The target was the ECF RNA polymerase sigma factor SigW from a Clostridiales bacterium.

Target sequence: MPSEKRKVWFAQTVEEKKHSLYRVALTMLRSTADAEDAVSDAVEATWRQLDNIRIDQALPAYLMRSTINACHANLRKRKRETAADNLEPFLPPMQTETPVWMYLSGLKDKYRLPLMLRFSENMRDEEIAVVLRIPRGTASSHIARGLNILRKQIEKEEKGRG

Starting minibinder: SKSSKAIIRLIKKVEKAYDKTEEKIAEVRASGSGDDSEEEIEALEESLQWYIFPYKLLREILNN

Backbone model:
Amino acid sequence: MPSEKRKVWFAQTVEEKKHSLYRVALTMLRSTADAEDAVSDAVEATWRQLDNIRIDQALPAYLMRSTINACHANLRKRKRETAADNLEPFLPPMQTETPVWMYLSGLKDKYRLPLMLRFSENMRDEEIAVVLRIPRGTASSHIARGLNILRKQIEKEEKGRG
Amino acid sequence: SKSSKAIIRLIKKVEKAYDKTEEKIAEVRASGSGDDSEEEIEALEESLQWYIFPYKLLREILNN
Repeated sequence: MPSEKRKVWFAQTVEEKKHSLYRVALTMLRSTADAEDAVSDAVEATWRQLDNIRIDQALPAYLMRSTINACHANLRKRKRETAADNLEPFLPPMQTETPVWMYLSGLKDKYRLPLMLRFSENMRDEEIAVVLRIPRGTASSHIARGLNILRKQIEKEEKGRG
Repeated sequence: SKSSKAIIRLIKKVEKAYDKTEEKIAEVRASGSGDDSEEEIEALEESLQWYIFPYKLLREILNN
């Protein structure tokens, strides 16, 4: 049974990280309602497992992994329900003025998600590997590849403008 | 190089957008207080986080 200390730890961690979890879910799902549901589902799932999470484990990483899992479940459901996907391009709040998000929206999730975890959510490659359940070398290589794809896209578009 | 100039130009655009958002936060704080002002400030601060990602990304690209 969770102690009062464990309940406080959980509540403080969720409050501290809720915006981070939501940003990642929104990037994956491109739907505000679905992102909110994914975060809610992840928080609930983590609560049900709270007695099994050691205090020396990284609860924030567990919450992020649970959020990503909930997002993947949503994406699998979408794929079953429609053969032709008509998702709107990702446009974050207050970011339509910078073209970098346009380039990011064109990346495959396997590149975009590690880049976001690294540069938006400040995770090191070791944490990213744990959160995504991939080898650390794969996390590092997907980040490097994603950066290279973005560099080439930026160079191409700026060259065409000159 | 030409690619470095393009990256630097984009960085400056992100910095300008970030600075304008910070100025707006300062204006809201100076002009009022209460629940509505705090909610607006919180939303603006979240917008800063969405600028931080492209900024860090472009800096990494520039340095490699």

However plausible they look, the structures and binding effects described here were computed, not measured.

The first mutant carried I61D, in the binder's second helix. I61 had rested against target L147, L150 and R151, with a backbone hydrogen bond to R151. Predicted affinity fell sharply relative to the starting design, which remained the reference. No reliable binding pose emerged, probably because a short, charged aspartate suited the leucine patch poorly.

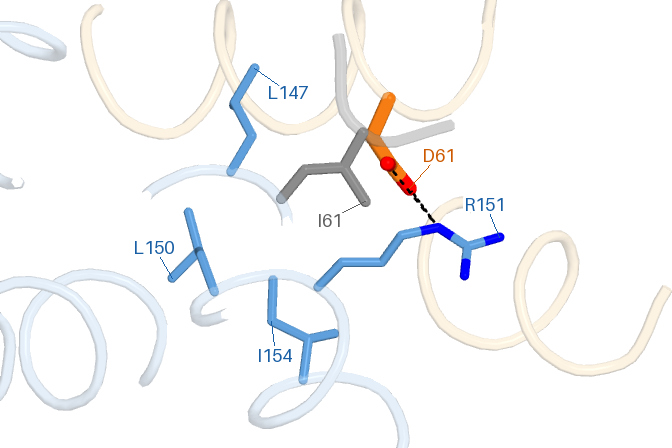
I61D near target L147, L150 and R151, with the old side chain gray, the new one orange and target residues blue. In every panel, a dashed line is a polar contact in that particular model; the description keeps to bonds found in a majority of the models.

F53K replaced a second-helix ring that lay among target W101, L104, L115, M116, F119 and S120. This mutant was expected to be a much weaker binder. It could not be placed with confidence, suggesting that this design depended on the ring to cover that mostly nonpolar surface.

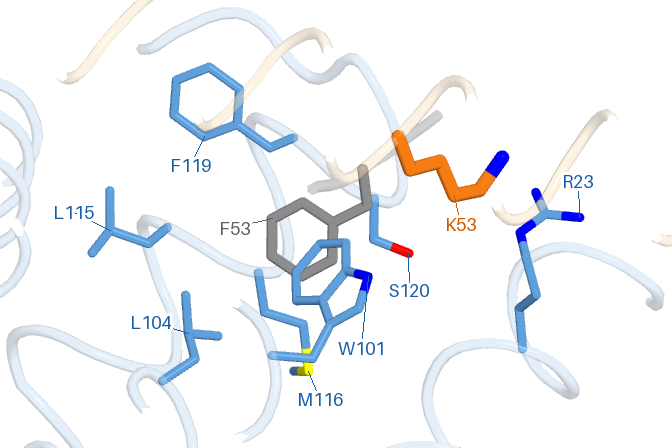
F53K with target W101, L104, M116 and F119.

Next, F53K was combined with A6N and R9A in the first helix, where A6 had touched target E158 and R9 had formed a salt bridge with it. Predicted affinity decreased steeply. The pose was again uncertain, and since F53K alone had done similar damage, little could be learned about its companions.

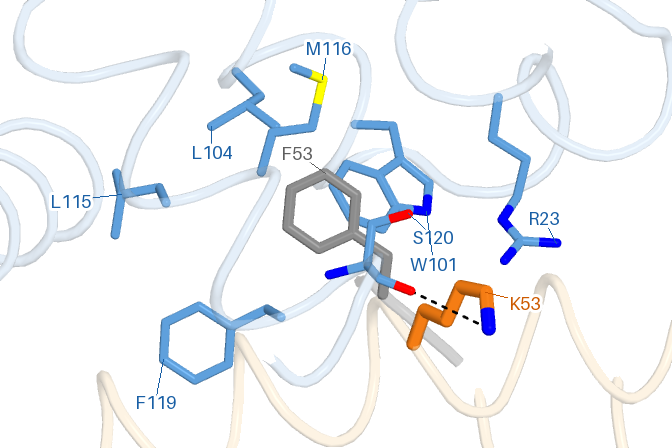
F53K amid target W101, L115, F119 and S120.

E42Q, K56F and I61N all lay in the second helix. E42 had grazed target H19, K56 had contacted target F119 and hydrogen-bonded to N122, and I61 had covered the leucine patch. The combination was expected to hurt badly. There was no dependable pose to inspect, but a polar residue at 61 and the loss of the lysine's hydrogen bond were both plausible causes.

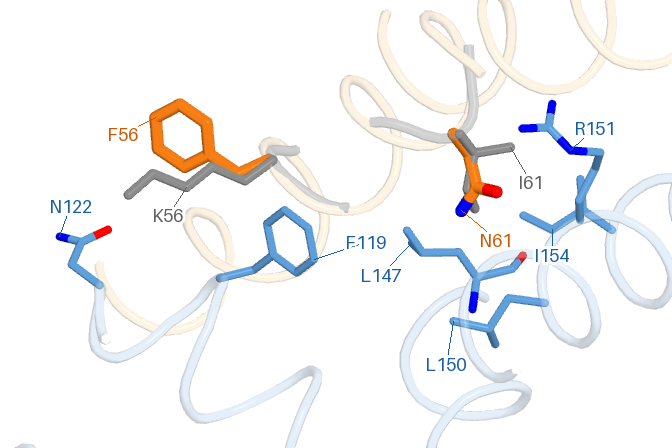
I61N and K56F with target F119, N122, L147 and L150.

I7D, L10F and A17R altered the first helix. I7 had met target I154, L10 had met P99 and I154, and A17 had just reached target E97. Predicted affinity fell. The binder shifted, with F10 moving onto target M94 and T98 and D7 making only glancing contacts. Binder K13 gained a salt bridge to target E97, but S3 and A6 left target E155 and E158. Added charge and bulk may have disturbed the aliphatic fit around target I154.

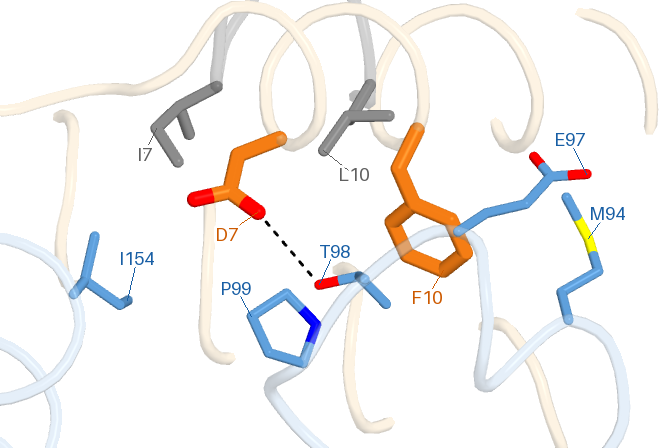
L10F and I7D near target M94, T98, P99 and I154, with the old binder laid onto the new pose.

W50F, Y51H and P54Q changed the middle of the second helix. W50 had nestled among target R23, L26, F90, P92, P93, Q95, W101 and M116. Y51 had engaged target M94 and Q95, and P54 had sat against V100 and W101. Predicted affinity was about unchanged, so the reference stood. F50 contacted target T96, W101 and L104, H51 brushed T96, and Q54 kept V100 while hydrogen-bonding to T98. That new bond may have offset the loss of aromatic surface.

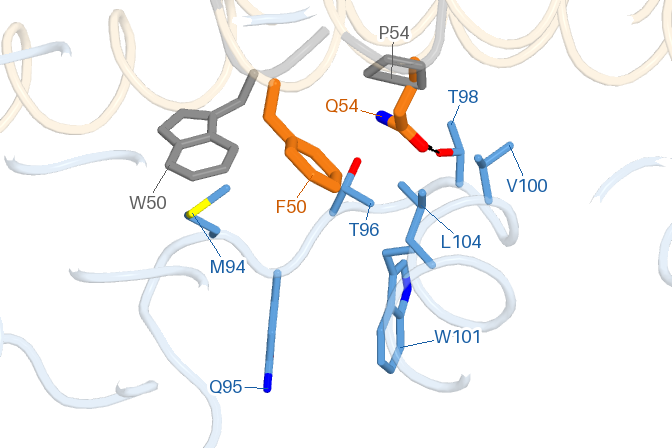
W50F and P54Q with target T96, T98, V100 and W101.

S3N, near the binder's N-terminus, replaced a serine hydrogen-bonded to target E155. It was expected to make little difference. The asparagine only skimmed E155, which suggested that the original bond was worth little.

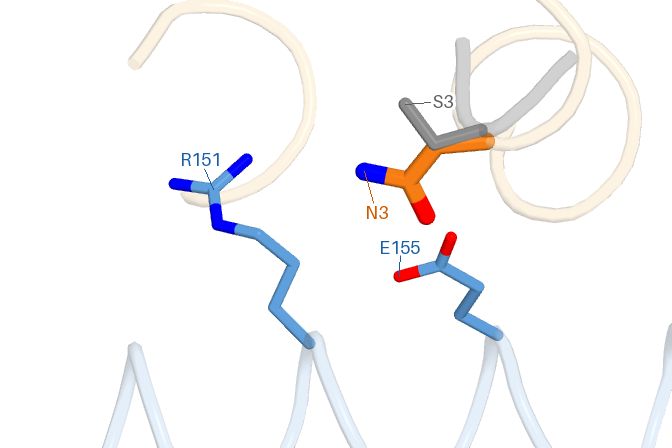
S3N beside target R151 and E155.

K2D reversed the charge of a first-helix residue with no lasting target contact. Predicted affinity held steady. The aspartate found no partner either, presumably because this position lay outside the interface.

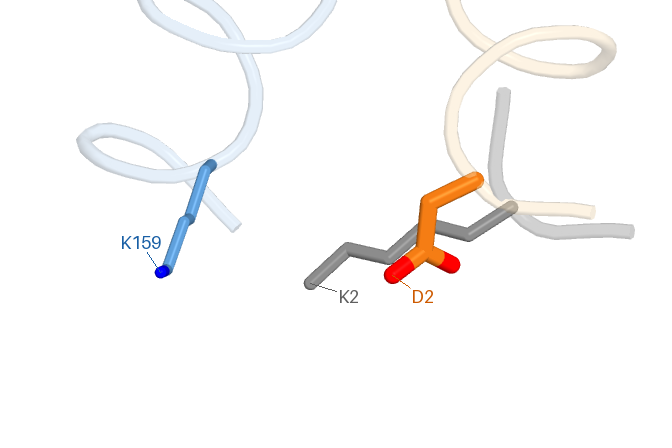
K2D with target K159.

V14P, A17K and Q49M came together. In the first helix, V14 had contacted target T98 and A17 had grazed E97, while Q49 in the second had leaned on target R23. The set was expected to reduce affinity. Each new residue kept the same partner, although binder W50 lost target M116. The contacts explained little, but proline, lacking a backbone NH, may have strained the helix.

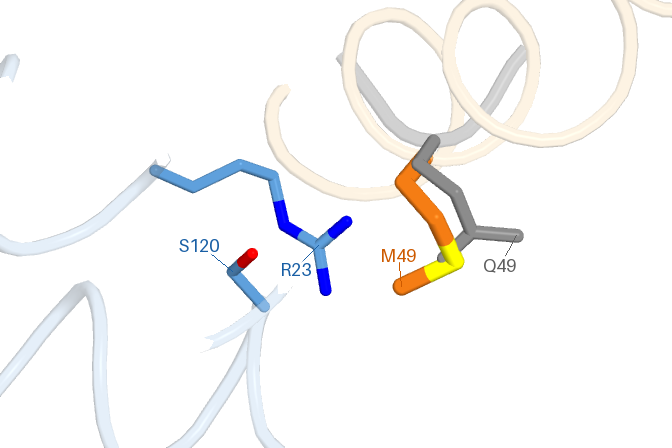
Q49M near target R23 and S120.

P54E on its own replaced the second-helix proline lying against target V100 and W101. Predicted affinity rose, and this mutant became the reference. E54 retained V100 and hydrogen-bonded to target T98. Target E97 also gained a salt bridge from binder K20 and a hydrogen bond to its backbone from Y51, although Q49 and W50 left target R23. The likely benefits were a more regular helix and a better polar match to the target's loop.

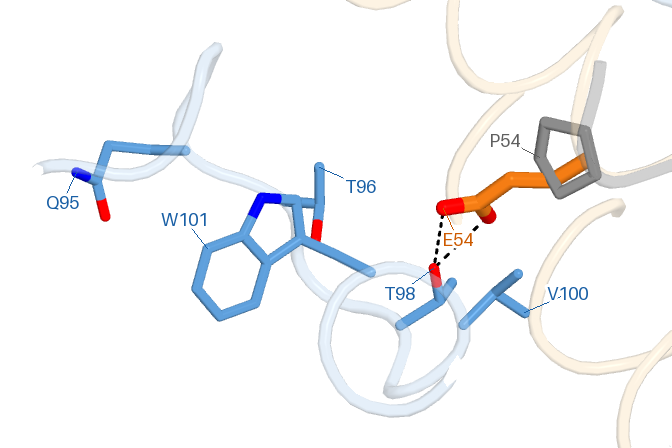
P54E with target T98, V100 and W101.

On that background came Y51H, F53W and E60I. Y51 had bonded to the backbone of target E97 and touched T98. F53 had contacted target L104, M116, F119 and S120, and E60 had lain against F119 and L147. Predicted affinity dropped a long way. H51 lost the backbone bond, W53 kept only F119 and S120, and I60 held the same partners as before. Poorer fits at 51 and 53 seemed likely, though neither was isolated.

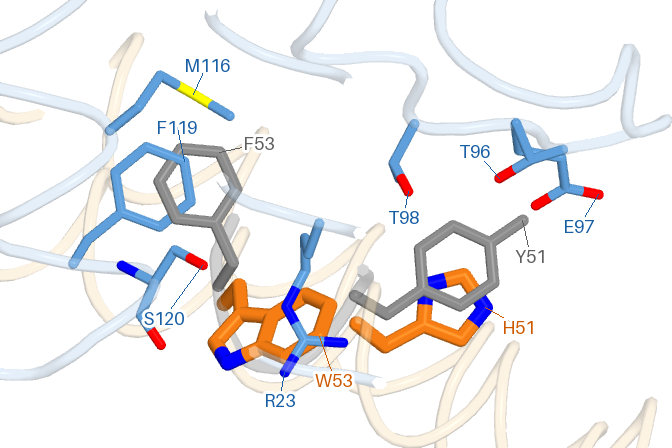
F53W and Y51H near target E97, T98, F119 and S120.

S47K, F53K and I61V followed, all in the second helix. S47 had lightly touched target M94 and Q95, F53 had occupied the surface around target M116 and F119, and I61 had met L147, L150 and R151. This mutant was expected to bind about as well as the reference and was not kept. K47 formed a salt bridge with target E97, and V61 retained L150 and R151. K53 lay along target W101 and hydrogen-bonded to the S120 backbone, despite the like charge of R23 nearby. Lysine at 53 was therefore tolerated here, perhaps because E54 or K47 anchored the helix.

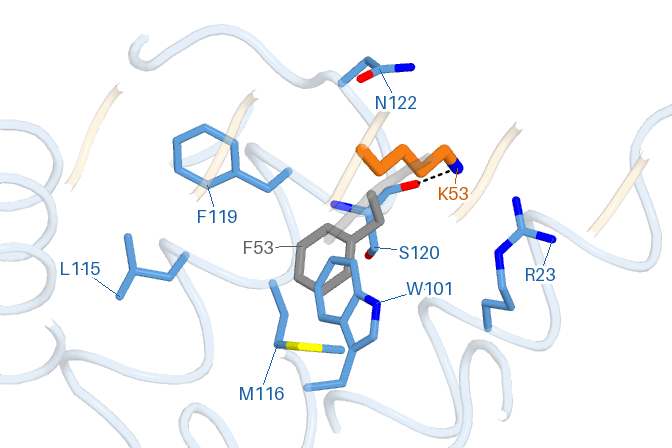
F53K with target R23, W101 and S120.

S3N was then tried in the P54E reference, where S3 still hydrogen-bonded to target E155. Predicted affinity hardly moved. N3 stayed against E155 without the bond, again implying that it was dispensable.

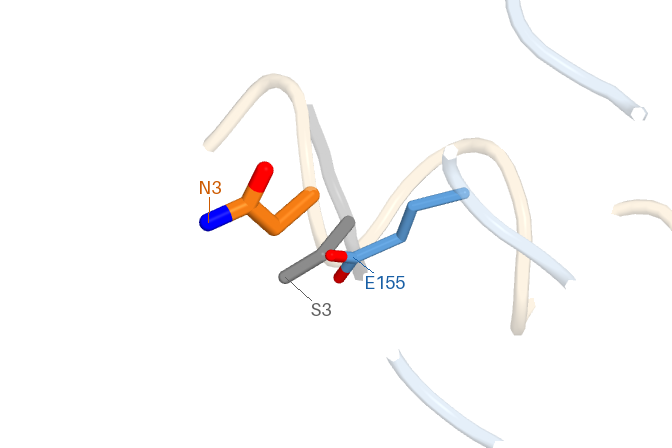
S3N next to target E155.

Another mutant joined S3N to Q49H and E60A. S3 had bonded to target E155, Q49 had no persistent contact in this reference, and E60 had rested on target F119 and L147. Together they were expected to enhance affinity, and all three joined P54E in the new reference. H49 hydrogen-bonded to target R23 and S120, including the S120 backbone, and binder W50 gained contact with both. N3 still touched E155, and A60 kept F119 and L147. Histidine's polar network and the removal of a charge from a nonpolar patch could each have contributed, whereas S3N alone had been neutral.

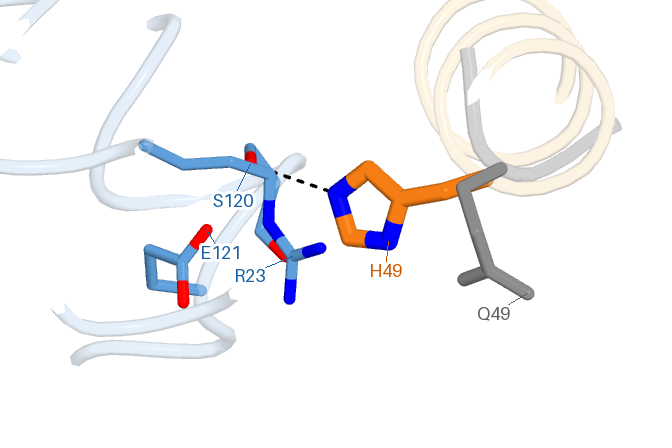
Q49H with target R23, S120 and E121.

H49Q and A60E restored two earlier residues, alongside E54Q. H49 had linked target R23 and S120, A60 had touched F119 and L147, and E54 had hydrogen-bonded to target T98 and W101. Predicted affinity decreased. Q49 merely leaned on R23, Q54 bonded to T98 but not W101, and E60 kept alanine's partners. The lost hydrogen bonds were a reasonable explanation, though the returning charge at 60 might also have mattered.

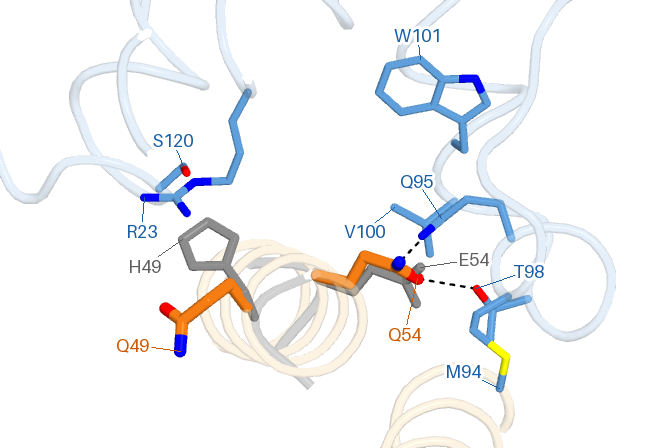
E54Q and H49Q near target R23, T98, W101 and S120.

L57Y enlarged a second-helix leucine seated among target L104, L115, F119 and L150. This single substitution was expected to reduce affinity greatly. The tyrosine reached target V100 but lost L115 and L150, while binder H49 and W50 lost packing around target S120. The pocket was probably too tight for a long, rigid ring with a polar tip.

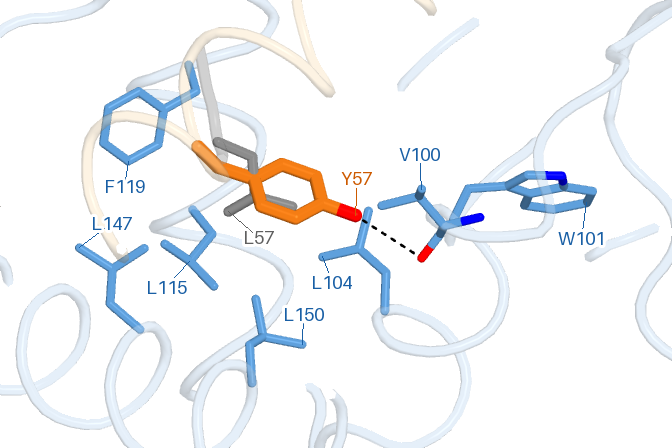
L57Y among target V100, L104, L115, F119 and L150.

K20G, K56E and A60G spanned both helices. K20 had paired with target E97, K56 had engaged target F119 and N122, and A60 had touched F119 and L147. No appreciable change in affinity was predicted, and the reference was retained. The salt bridge and the N122 hydrogen bond disappeared, and E56 and G60 made only faint contacts, so the original interactions apparently added little.

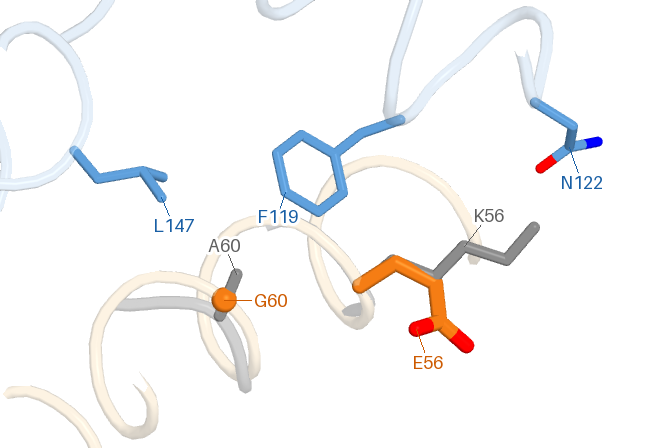
A60G and K56E with target F119, N122 and L147.

Y51L, A60W and I61H were made in the second helix. Y51 had touched target M94 and bonded to the E97 backbone, A60 had met target F119 and L147, and I61 had covered L147, L150 and R151. A far weaker binder was predicted. L51 contacted target T98 without the hydrogen bond, W60 kept the same neighbors, and H61 lost L150. Binder L57 also came away from target L115. Crowding and added polarity at the leucine patch may have compounded the loss of the tyrosine's bond.

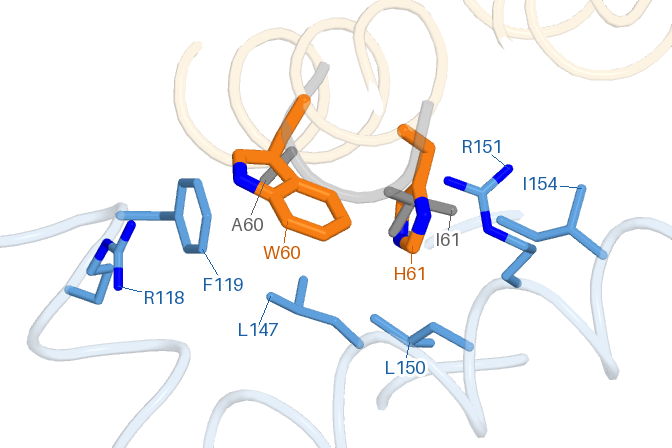
I61H and A60W near target F119, L147, L150 and R151.

The best design overall carried S3N, Q49H, P54E and E60A. It was expected to be a much stronger binder than the start, and its interface was modelled with confidence.

Final sequence: SKNSKAIIRLIKKVEKAYDKTEEKIAEVRASGSGDDSEEEIEALEESLHWYIFEYKLLRAILNN

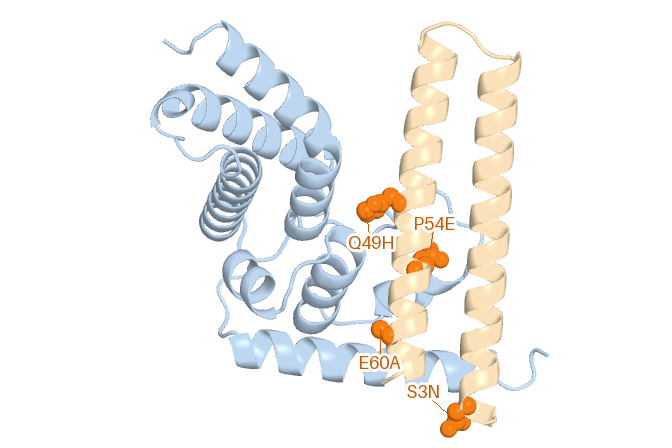
The final complex, with the target pale blue, the binder pale orange and side chains that differ from the start as orange spheres.

The predictions favored a helix that laid W50, F53, L57 and I61 along the target's nonpolar surface from W101 and M116 to L147 and L150. Leucine suited 57 far better than tyrosine. Position 61 favored a branched aliphatic residue: valine was tolerated in one combination, while every mutant with a polar residue there fared much worse. Phenylalanine was the safest choice at 53, where tolerance of lysine depended on context, and tryptophan at 50 could give way to phenylalanine in one combination.

Around that core, the predictions favored hydrogen-bonding side chains: glutamate at 54 for target T98 and W101, tyrosine at 51 for the target's E97 backbone, and histidine at 49 for target R23 and S120, accompanied by alanine at 60. Only the gain at 54 was isolated. Binder positions 2 and 3 appeared permissive, as did 20 and 56 in one combination. The things to avoid were proline within the helices, charge or bulk at binder positions 7 and 10, and oversized or polar side chains facing the target's leucines.